Biochemist: The target is a TetR-family transcriptional regulator from Mycobacterium: MFASRAALLGRVWLRAGYRFLKTQTALVDQALSASVRRAGVEAVVAAADAPVVFAEQYPDSSRLLLTVRREELLKSFLPNEIEIELRELDALLISLLTRLAVVIWDRKDTGAIDTITTCLMDLPTAVLLHRDRLGNKTARKHLHAAVRAVLEVGPPP

The starting binder is this nanobody: QVQLQESGGGLVQPGGSLRLSCAASGFPFEFFIMSWVRQAPGEGREWVSAITAFTNTTYYADSVKGRFTIARDNVKNTLYLLMDSLKSDDTAVYYCARSYYPRGDIRYIDIWGQGTQVTVSS

Folding the sequences together gives this model.
């Protein structure tokens, strides 16, 4: 009986992924609790900042998520159980994106969710992750400014 | 699928207490804001209380503040409402709910329970 390297990596990756979403969700909850004006905007900015907070608190998990891409993991031969858990993790992320779109714009449509995806996924990836700038304070400020600008433009009508 | 099942309602005298429970299934309960909403006879739905996912910050409508306590158990996937010093005005169907936002707006509720009747009369 052989334990697959892909199955072990998938399990560890999933644990890190759930830990990241827990961190990100808590940042959203904190922002919504602490602010009464523009609480939705502050929650999106806080959620976009999650990679920095996560890396400070869980450096090994952060390094794993940076080193192993989800799409590369899916190219592996994975047990059905791991694939199911990956889909559940995706559903949690989509739920968070939807929650933020509802809070800020009272919308659940693809255009609104895509705009939140730009803020939480595309911008932090481009600005911080692909350029290895998680510790760069200026890049972090640029990220926050970019997120606020996207939210000011808003989703398509 | 996703289900919320309330229990613990009943008939109680003014000044009495009740504890409502809500069993959640079909979703990862610990990740979601949970709320209680009530509907008195002939009235619209009134948001009562909410609790956040991981920060466990609690919110209450002014009409119940100091008398009601919301709590959650993420191991048992159960939401609670402890109701003390009950008044006749508290008579309503109480709904467990999953919310997008923790403050007093039922527009942000995406999943509703079936409700449990609470009746306060002497």
């Amino acid at each position: 009986m052989f334990a697959s390297r892909a199955a072990l990596l998938g399990r560890v990756w999933l644990r890190a992924g759930y830990r990241f979403l827990k961190t990100q969700t808590a940042l959203v909850d904190q922002a919504l609790s602490a602010s009464v004006r523009r609480a939705g905007v502050e929650a999106v900015v806080a959620a976009a900042d999650a990679p920095v907070v996560f890396a400070e608190q869980y450096p090994d998990s952060s390094r794993l998520l940076l080193t192993v891409r989800r799409e590369e993991l899916l190219k592996s031969f994975l047990p059905n159980e791991i694939e199911i858990e990956l889909r559940e993790l995706d559903a949690l992320l989509i739920s968070l994106l939807t929650r933020l779109a509802v809070v800020i714009w009272d919308r659940k449509d693809t255009g609104a969710i895509d705009t939140i995806t730009t803020c939480l996924m595309d911008l932090p990836t481009a600005v911080l992750l692909h350029r290895d700038r998680l510790g760069n304070k200026t890049a972090r400020k640029h990220l926050h400014a970019a997120v606020r600008a996207v939210l000011e433009v808003g989703p398509p009508p | 699928q996703v289900q919320l099942q309330e229990s613990g309602g009943g008939l109680v005298q003014p000044g009495g207490s009740l504890r409502l429970s809500c069993a959640a299934s079909g979703f990862p309960f610990e990740f979601f804001i949970m709320s209680w909403v009530r509907q008195a006879p002939g009235e619209g739905r009134e948001w009562v209380s909410a609790i956040t996912a991981f920060t466990n910050t609690t919110y209450y409508a002014d009409s119940v503040k100091g008398r009601f306590t919301i709590a959650r158990d993420n191991v048992k996937n159960t939401l609670y409402l402890l109701m003390d010093s009950l008044k006749s005005d508290d008579t309503a169907v109480y709904y467990c709910a999953r919310s997008y936002y923790p403050r007093g707006d039922i527009r942000y509720i995406d999943i509703w329970g079936q409700g449990t009747q609470v009746t306060v009369s002497s």

Structural biologist: Every structure here, and every gain or loss in binding, is computed rather than measured.

Biochemist: Numbering sequentially along each chain, binder Thr52 in CDR2 rests against target Asp29. How would binding shift with p.Thr52Arg?

Structural biologist: It would likely weaken sharply, so the starting sequence remains our working design. No reliable bound arrangement emerges. Arginine could in principle pair with aspartate, but it may be too long for this space.

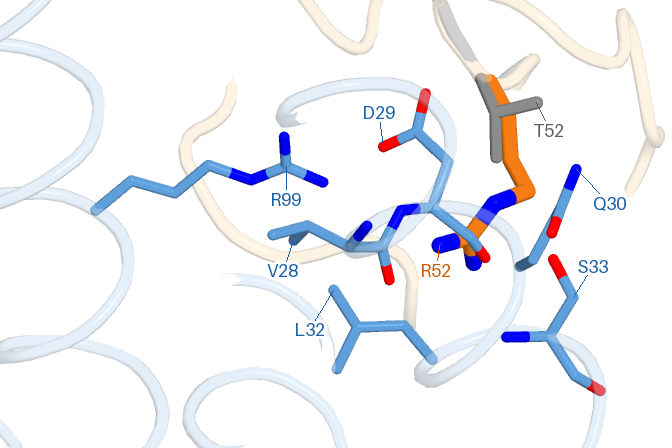
Binder p.Thr52Arg is overlaid on the earlier pose, with the old side chain gray, the new one orange, and target residues including Asp29 and Ser33 blue. These views use one predicted model apiece and draw its polar contacts as dashes; the text follows the consensus of the predictions, so the two can differ.

Biochemist: Binder Tyr101 in CDR3 contacts target Leu32 and Val103. Does the p.Tyr101Gly variant retain less affinity than the working design?

Structural biologist: Yes, it is predicted to retain far less. The binder cannot be placed with confidence. Glycine has no side chain, so it probably leaves those hydrophobic target residues uncovered.

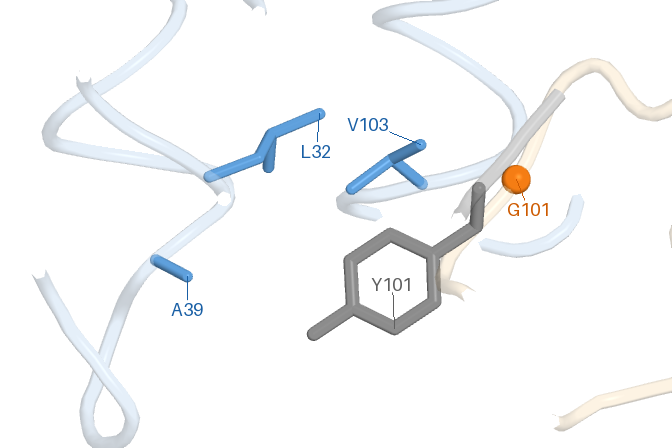
Binder p.Tyr101Gly is overlaid on the earlier pose beside target Leu32, Ala39 and Val103.

Biochemist: Binder Thr57 in CDR2 only grazes target Ser33. Will the target be bound less tightly after p.Thr57Ile?

Structural biologist: No, more tightly, by the predictions, and this becomes the working design. Isoleucine settles against target Ser33. It branches like threonine but is larger and nonpolar, which may turn a marginal contact into useful packing.

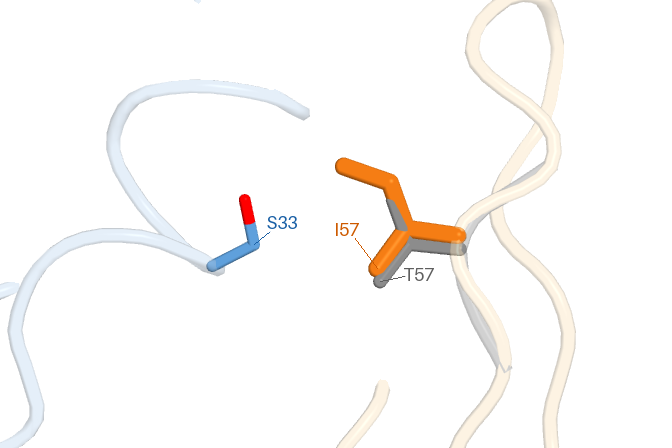
Binder p.Thr57Ile is shown with target Ser33.

Biochemist: The backbone of binder Ala53 in CDR2 hydrogen-bonds to target Asp29. How would binding respond to p.Ala53Arg?

Structural biologist: It would probably weaken a great deal. There is no dependable pose to inspect, but a bulky side chain may keep the backbone from approaching the aspartate, outweighing any charge attraction.

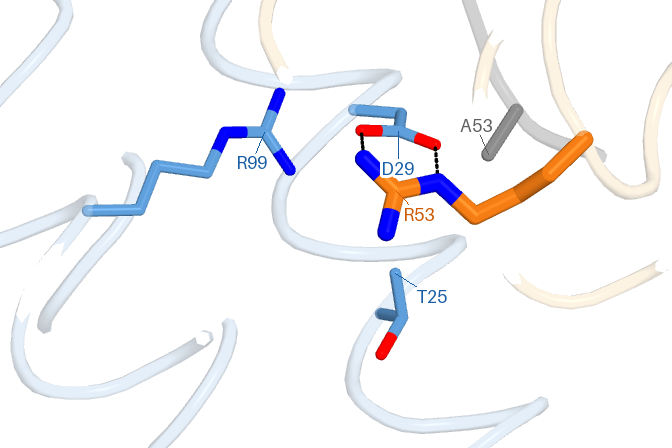
Binder p.Ala53Arg appears with target Thr25, Asp29 and Arg99.

Biochemist: Binder Thr52 meets target Asp29, while binder Tyr101 meets target Leu32 and Val103. Does a variant with p.Thr52Gly and p.Tyr101Leu retain less affinity?

Structural biologist: Yes, its computed affinity is lower, so the pair is dropped. Glycine just brushes target Asp29, and leucine keeps target Val103 but loses Leu32. Binder Tyr100 also leaves target Val102. Meanwhile, binder Ile57 reaches target Gln30, binder Arg103 hydrogen-bonds to the backbone of target Leu32, and binder Tyr108 hydrogen-bonds to target Asp106. Lost hydrophobic packing may outweigh these gains, though neither mutation is isolated.

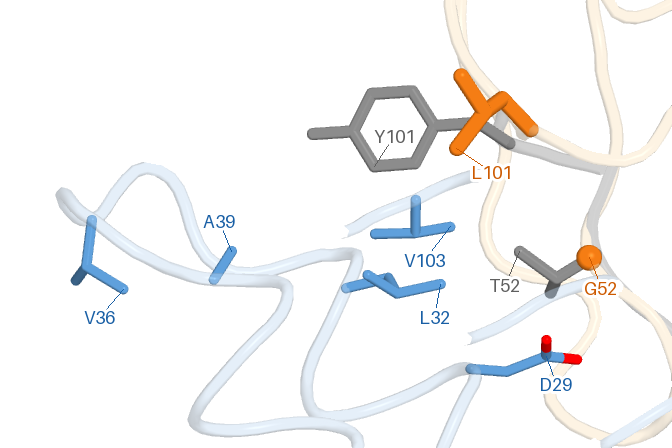
Binder p.Tyr101Leu and p.Thr52Gly appear with target residues including Asp29, Leu32 and Val103.

Biochemist: Binder Phe31 in CDR1 nestles among target Tyr18, Leu21, Lys22 and Leu92. Will the target be held less tightly after p.Phe31Ile?

Structural biologist: Yes, it is expected to be held far less tightly, and the binder's placement becomes uncertain. Hydrophobicity alone seems insufficient: isoleucine probably cannot fill this patch of helical surface as a broad, flat ring does.

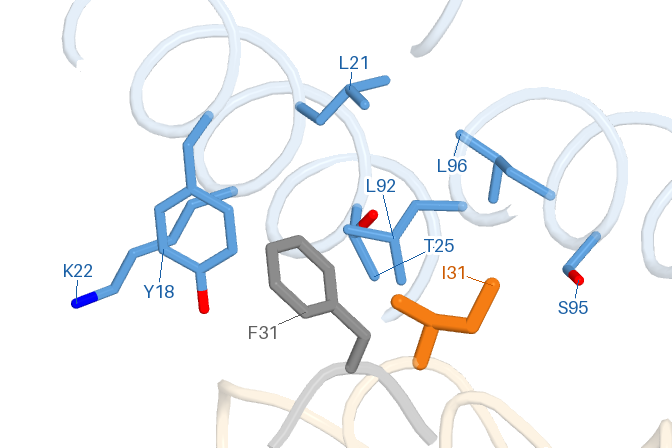
Binder p.Phe31Ile is shown among target residues including Tyr18, Leu21, Lys22 and Leu92.

Biochemist: Binder Phe31 occupies that same patch, and binder Arg107 in CDR3 skims target Asp106. How would binding shift with p.Phe31Arg and p.Arg107Asn together?

Structural biologist: It would likely fall steeply, and no trustworthy complex emerges. Placing a charge among leucines is plausibly costly, but removing the arginine near target Asp106 could also contribute.

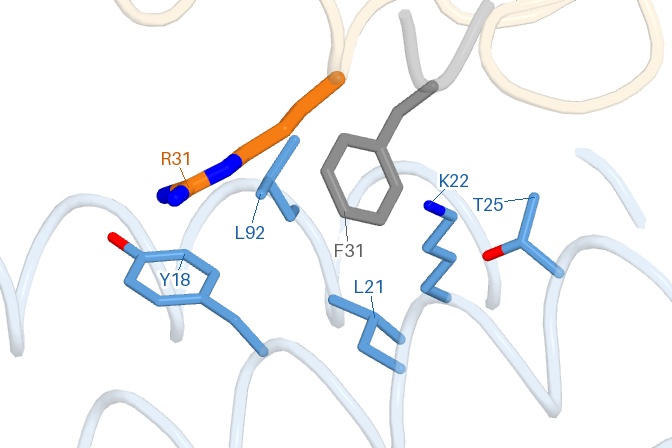
Binder p.Phe31Arg appears with target Tyr18, Leu21, Lys22, Thr25 and Leu92.

Biochemist: Suppose p.Phe31Tyr changes the ring in that patch, while p.Tyr108Gln replaces a CDR3 residue lying against target Val102. Does this variant retain less affinity?

Structural biologist: Yes, it is modelled to retain less. Binder Tyr31 preserves the ring's contacts and adds a hydrogen bond to the backbone of target Tyr18. Binder Gln108 makes only glancing contact with target Val102, Val103 and Asp106. The loss may come from poorer packing there, but the two mutations' effects cannot be separated.

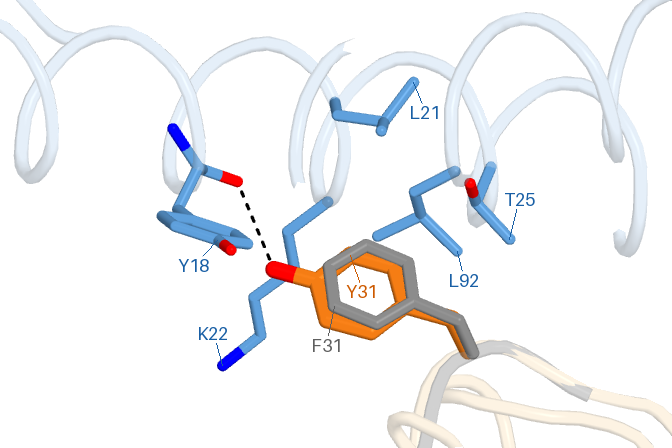
Binder p.Phe31Tyr is drawn with target Tyr18, Leu21, Lys22, Thr25 and Leu92.

Biochemist: Back at binder Thr52, against target Asp29, will the target be bound less tightly after p.Thr52Asn?

Structural biologist: Yes, far less tightly in the prediction. Asparagine still lies against the aspartate, so the contacts don't explain the drop.

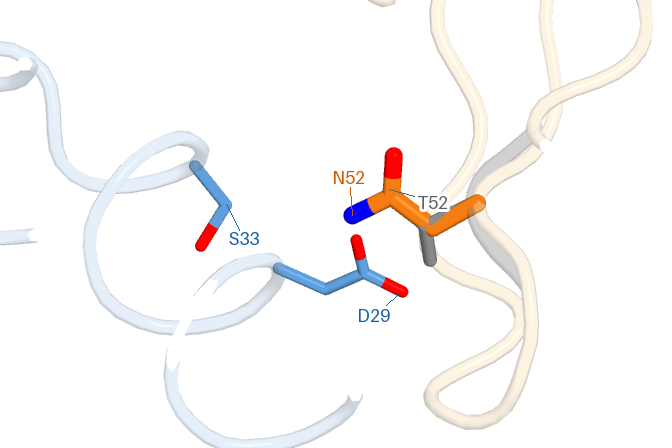
Binder p.Thr52Asn is shown with target Asp29 and Ser33.

Biochemist: Binder Phe31 sits by target Tyr18 and Leu92, and binder Arg103 in CDR3 lightly touches target Ser33. How would binding change with p.Phe31His and p.Arg103Val?

Structural biologist: It would probably weaken greatly, with no convincing bound pose. Histidine is smaller and more polar than phenylalanine and may suit the patch poorly, although the valine could share responsibility.

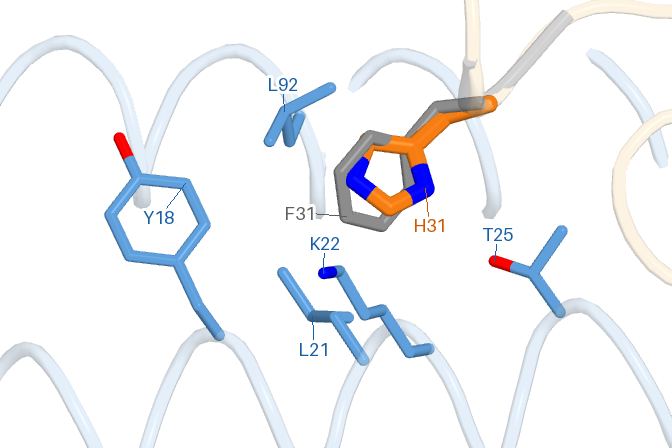
Binder p.Phe31His is overlaid on the earlier pose among target residues including Tyr18, Leu21 and Leu92.

Biochemist: Binder Pro102 in CDR3 leans on target Leu32. Does the p.Pro102Phe variant retain less affinity than the working design?

Structural biologist: Yes, much less is predicted, and its contacts cannot be read reliably. Proline restricts the backbone and may hold the loop in shape. Phenylalanine would release that restraint while adding bulk.

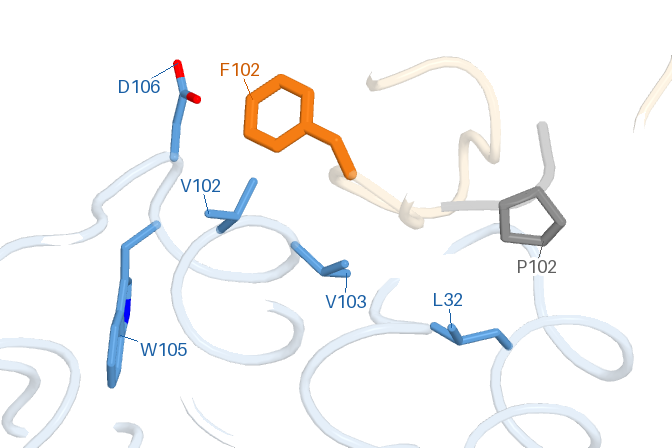
Binder p.Pro102Phe is overlaid on the earlier pose near target residues including Leu32, Val102 and Val103.

Biochemist: Binder Ile33 in CDR1 lies against target Arg99. Will the target be held less tightly after p.Ile33Tyr?

Structural biologist: Yes, less tightly, as computed, so the working design still carries only p.Thr57Ile. The tyrosine keeps target Arg99 and hydrogen-bonds to target Asp29, which also gains hydrogen bonds with binder Thr55 and the backbone of binder Phe54. However, binder Tyr100 loses target Val102 and Lys108, and binder Tyr101 loses target Leu32. The larger ring may buy polar contacts at the expense of CDR3 packing.

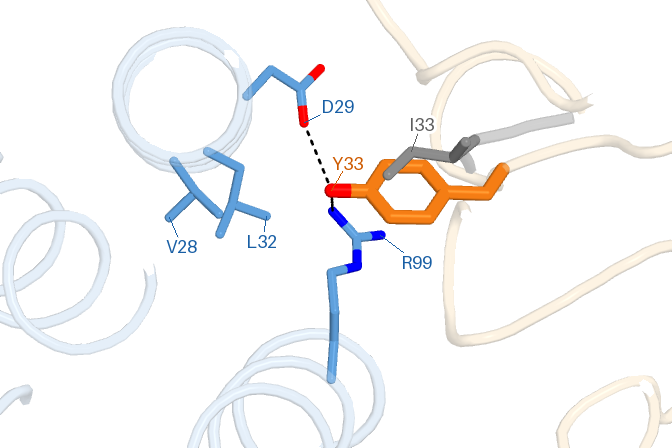
Binder p.Ile33Tyr appears with target Val28, Asp29, Leu32 and Arg99.

Biochemist: Binder Phe32 in CDR1 covers target Leu92 and Ser95, and binder Thr52 adjoins target Asp29. How would binding shift with p.Phe32Val and p.Thr52His?

Structural biologist: It would likely weaken severely, and the pose is unresolved. Valine may leave a gap, histidine may crowd the aspartate, or both.

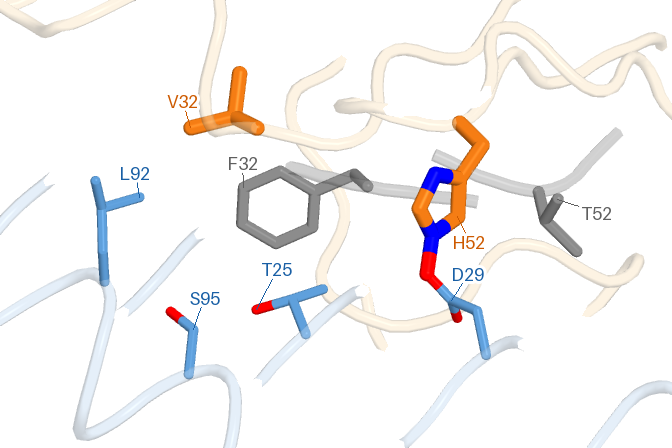
Binder p.Thr52His and p.Phe32Val are shown with target Thr25, Asp29, Leu92 and Ser95.

Biochemist: Binder Pro28 in CDR1 touches target Leu92. Does the p.Pro28Lys variant retain less affinity?

Structural biologist: No, it is predicted to hold more, and the mutation joins the working design. Lysine keeps target Leu92, reaches target Tyr18 and forms a salt bridge with target Glu88. It probably suits this spot because its hydrocarbon stem can lie along nonpolar surface while its charged tip meets the acid.

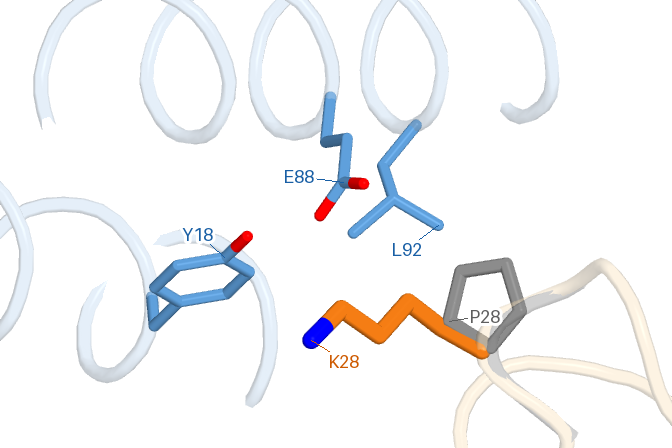
Binder p.Pro28Lys appears with target Tyr18, Glu88 and Leu92.

Biochemist: Binder Thr52 still contacts target Asp29, whereas binder Asp105 in CDR3 has no consistent target partner. Will the target be bound less tightly after p.Thr52Gly and p.Asp105Ser?

Structural biologist: No, tighter binding is expected, and both are kept. Glycine scarcely reaches target Asp29, serine finds no stable partner, and binder Tyr100 loses its contact with target Thr98 and its backbone hydrogen bond to target Arg99. These contacts don't explain the gain. Less crowding or the removal of a negative charge might help, but neither mutation can be credited alone.

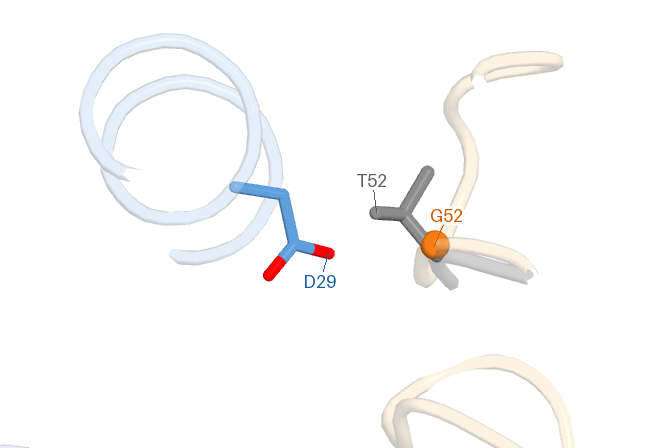
Binder p.Thr52Gly is shown with target Asp29.

Biochemist: Which design is best overall?

Structural biologist: The one carrying p.Pro28Lys, p.Thr52Gly, p.Thr57Ile and p.Asp105Ser, which is predicted to bind far better than the start: QVQLQESGGGLVQPGGSLRLSCAASGFKFEFFIMSWVRQAPGEGREWVSAIGAFTNITYYADSVKGRFTIARDNVKNTLYLLMDSLKSDDTAVYYCARSYYPRGSIRYIDIWGQGTQVTVSS

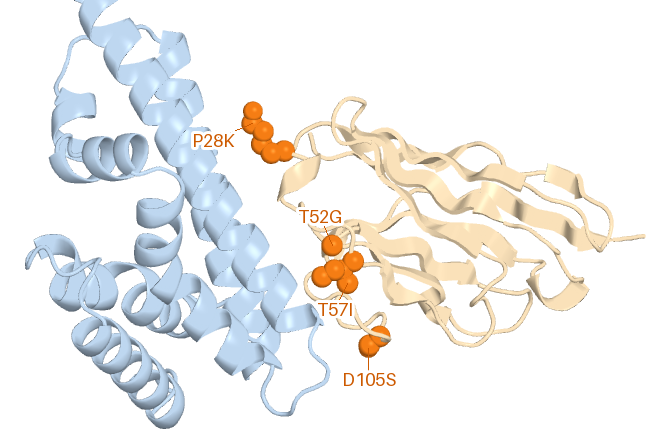
The whole final complex shows the target in pale blue and the binder in pale orange, with side chains that differ from the start as orange spheres.

Biochemist: What does this target want from a binder?

Structural biologist: The predictions favor close packing against its helices. In binder CDR1, that means aromatic Phe31 and Phe32 around target Leu92, Ile33 against target Arg99, and a long, positive side chain at 28 reaching target Glu88. In CDR2, they favor small residues at binder positions 52 and 53 beside target Asp29, and nonpolar Ile57 against target Gln30 and Ser33. In CDR3, they favor keeping binder Tyr100, Tyr101, Pro102 and Tyr108 over the hydrophobic surface of target Leu32, Val102 and Val103.

They argue against enlarging binder residues 33, 52 or 53, stripping the rings from 31 or 101, or swapping the proline at 102 for a bulky aromatic. Extra hydrogen bonds appear to be a poor trade when hydrophobic packing is lost.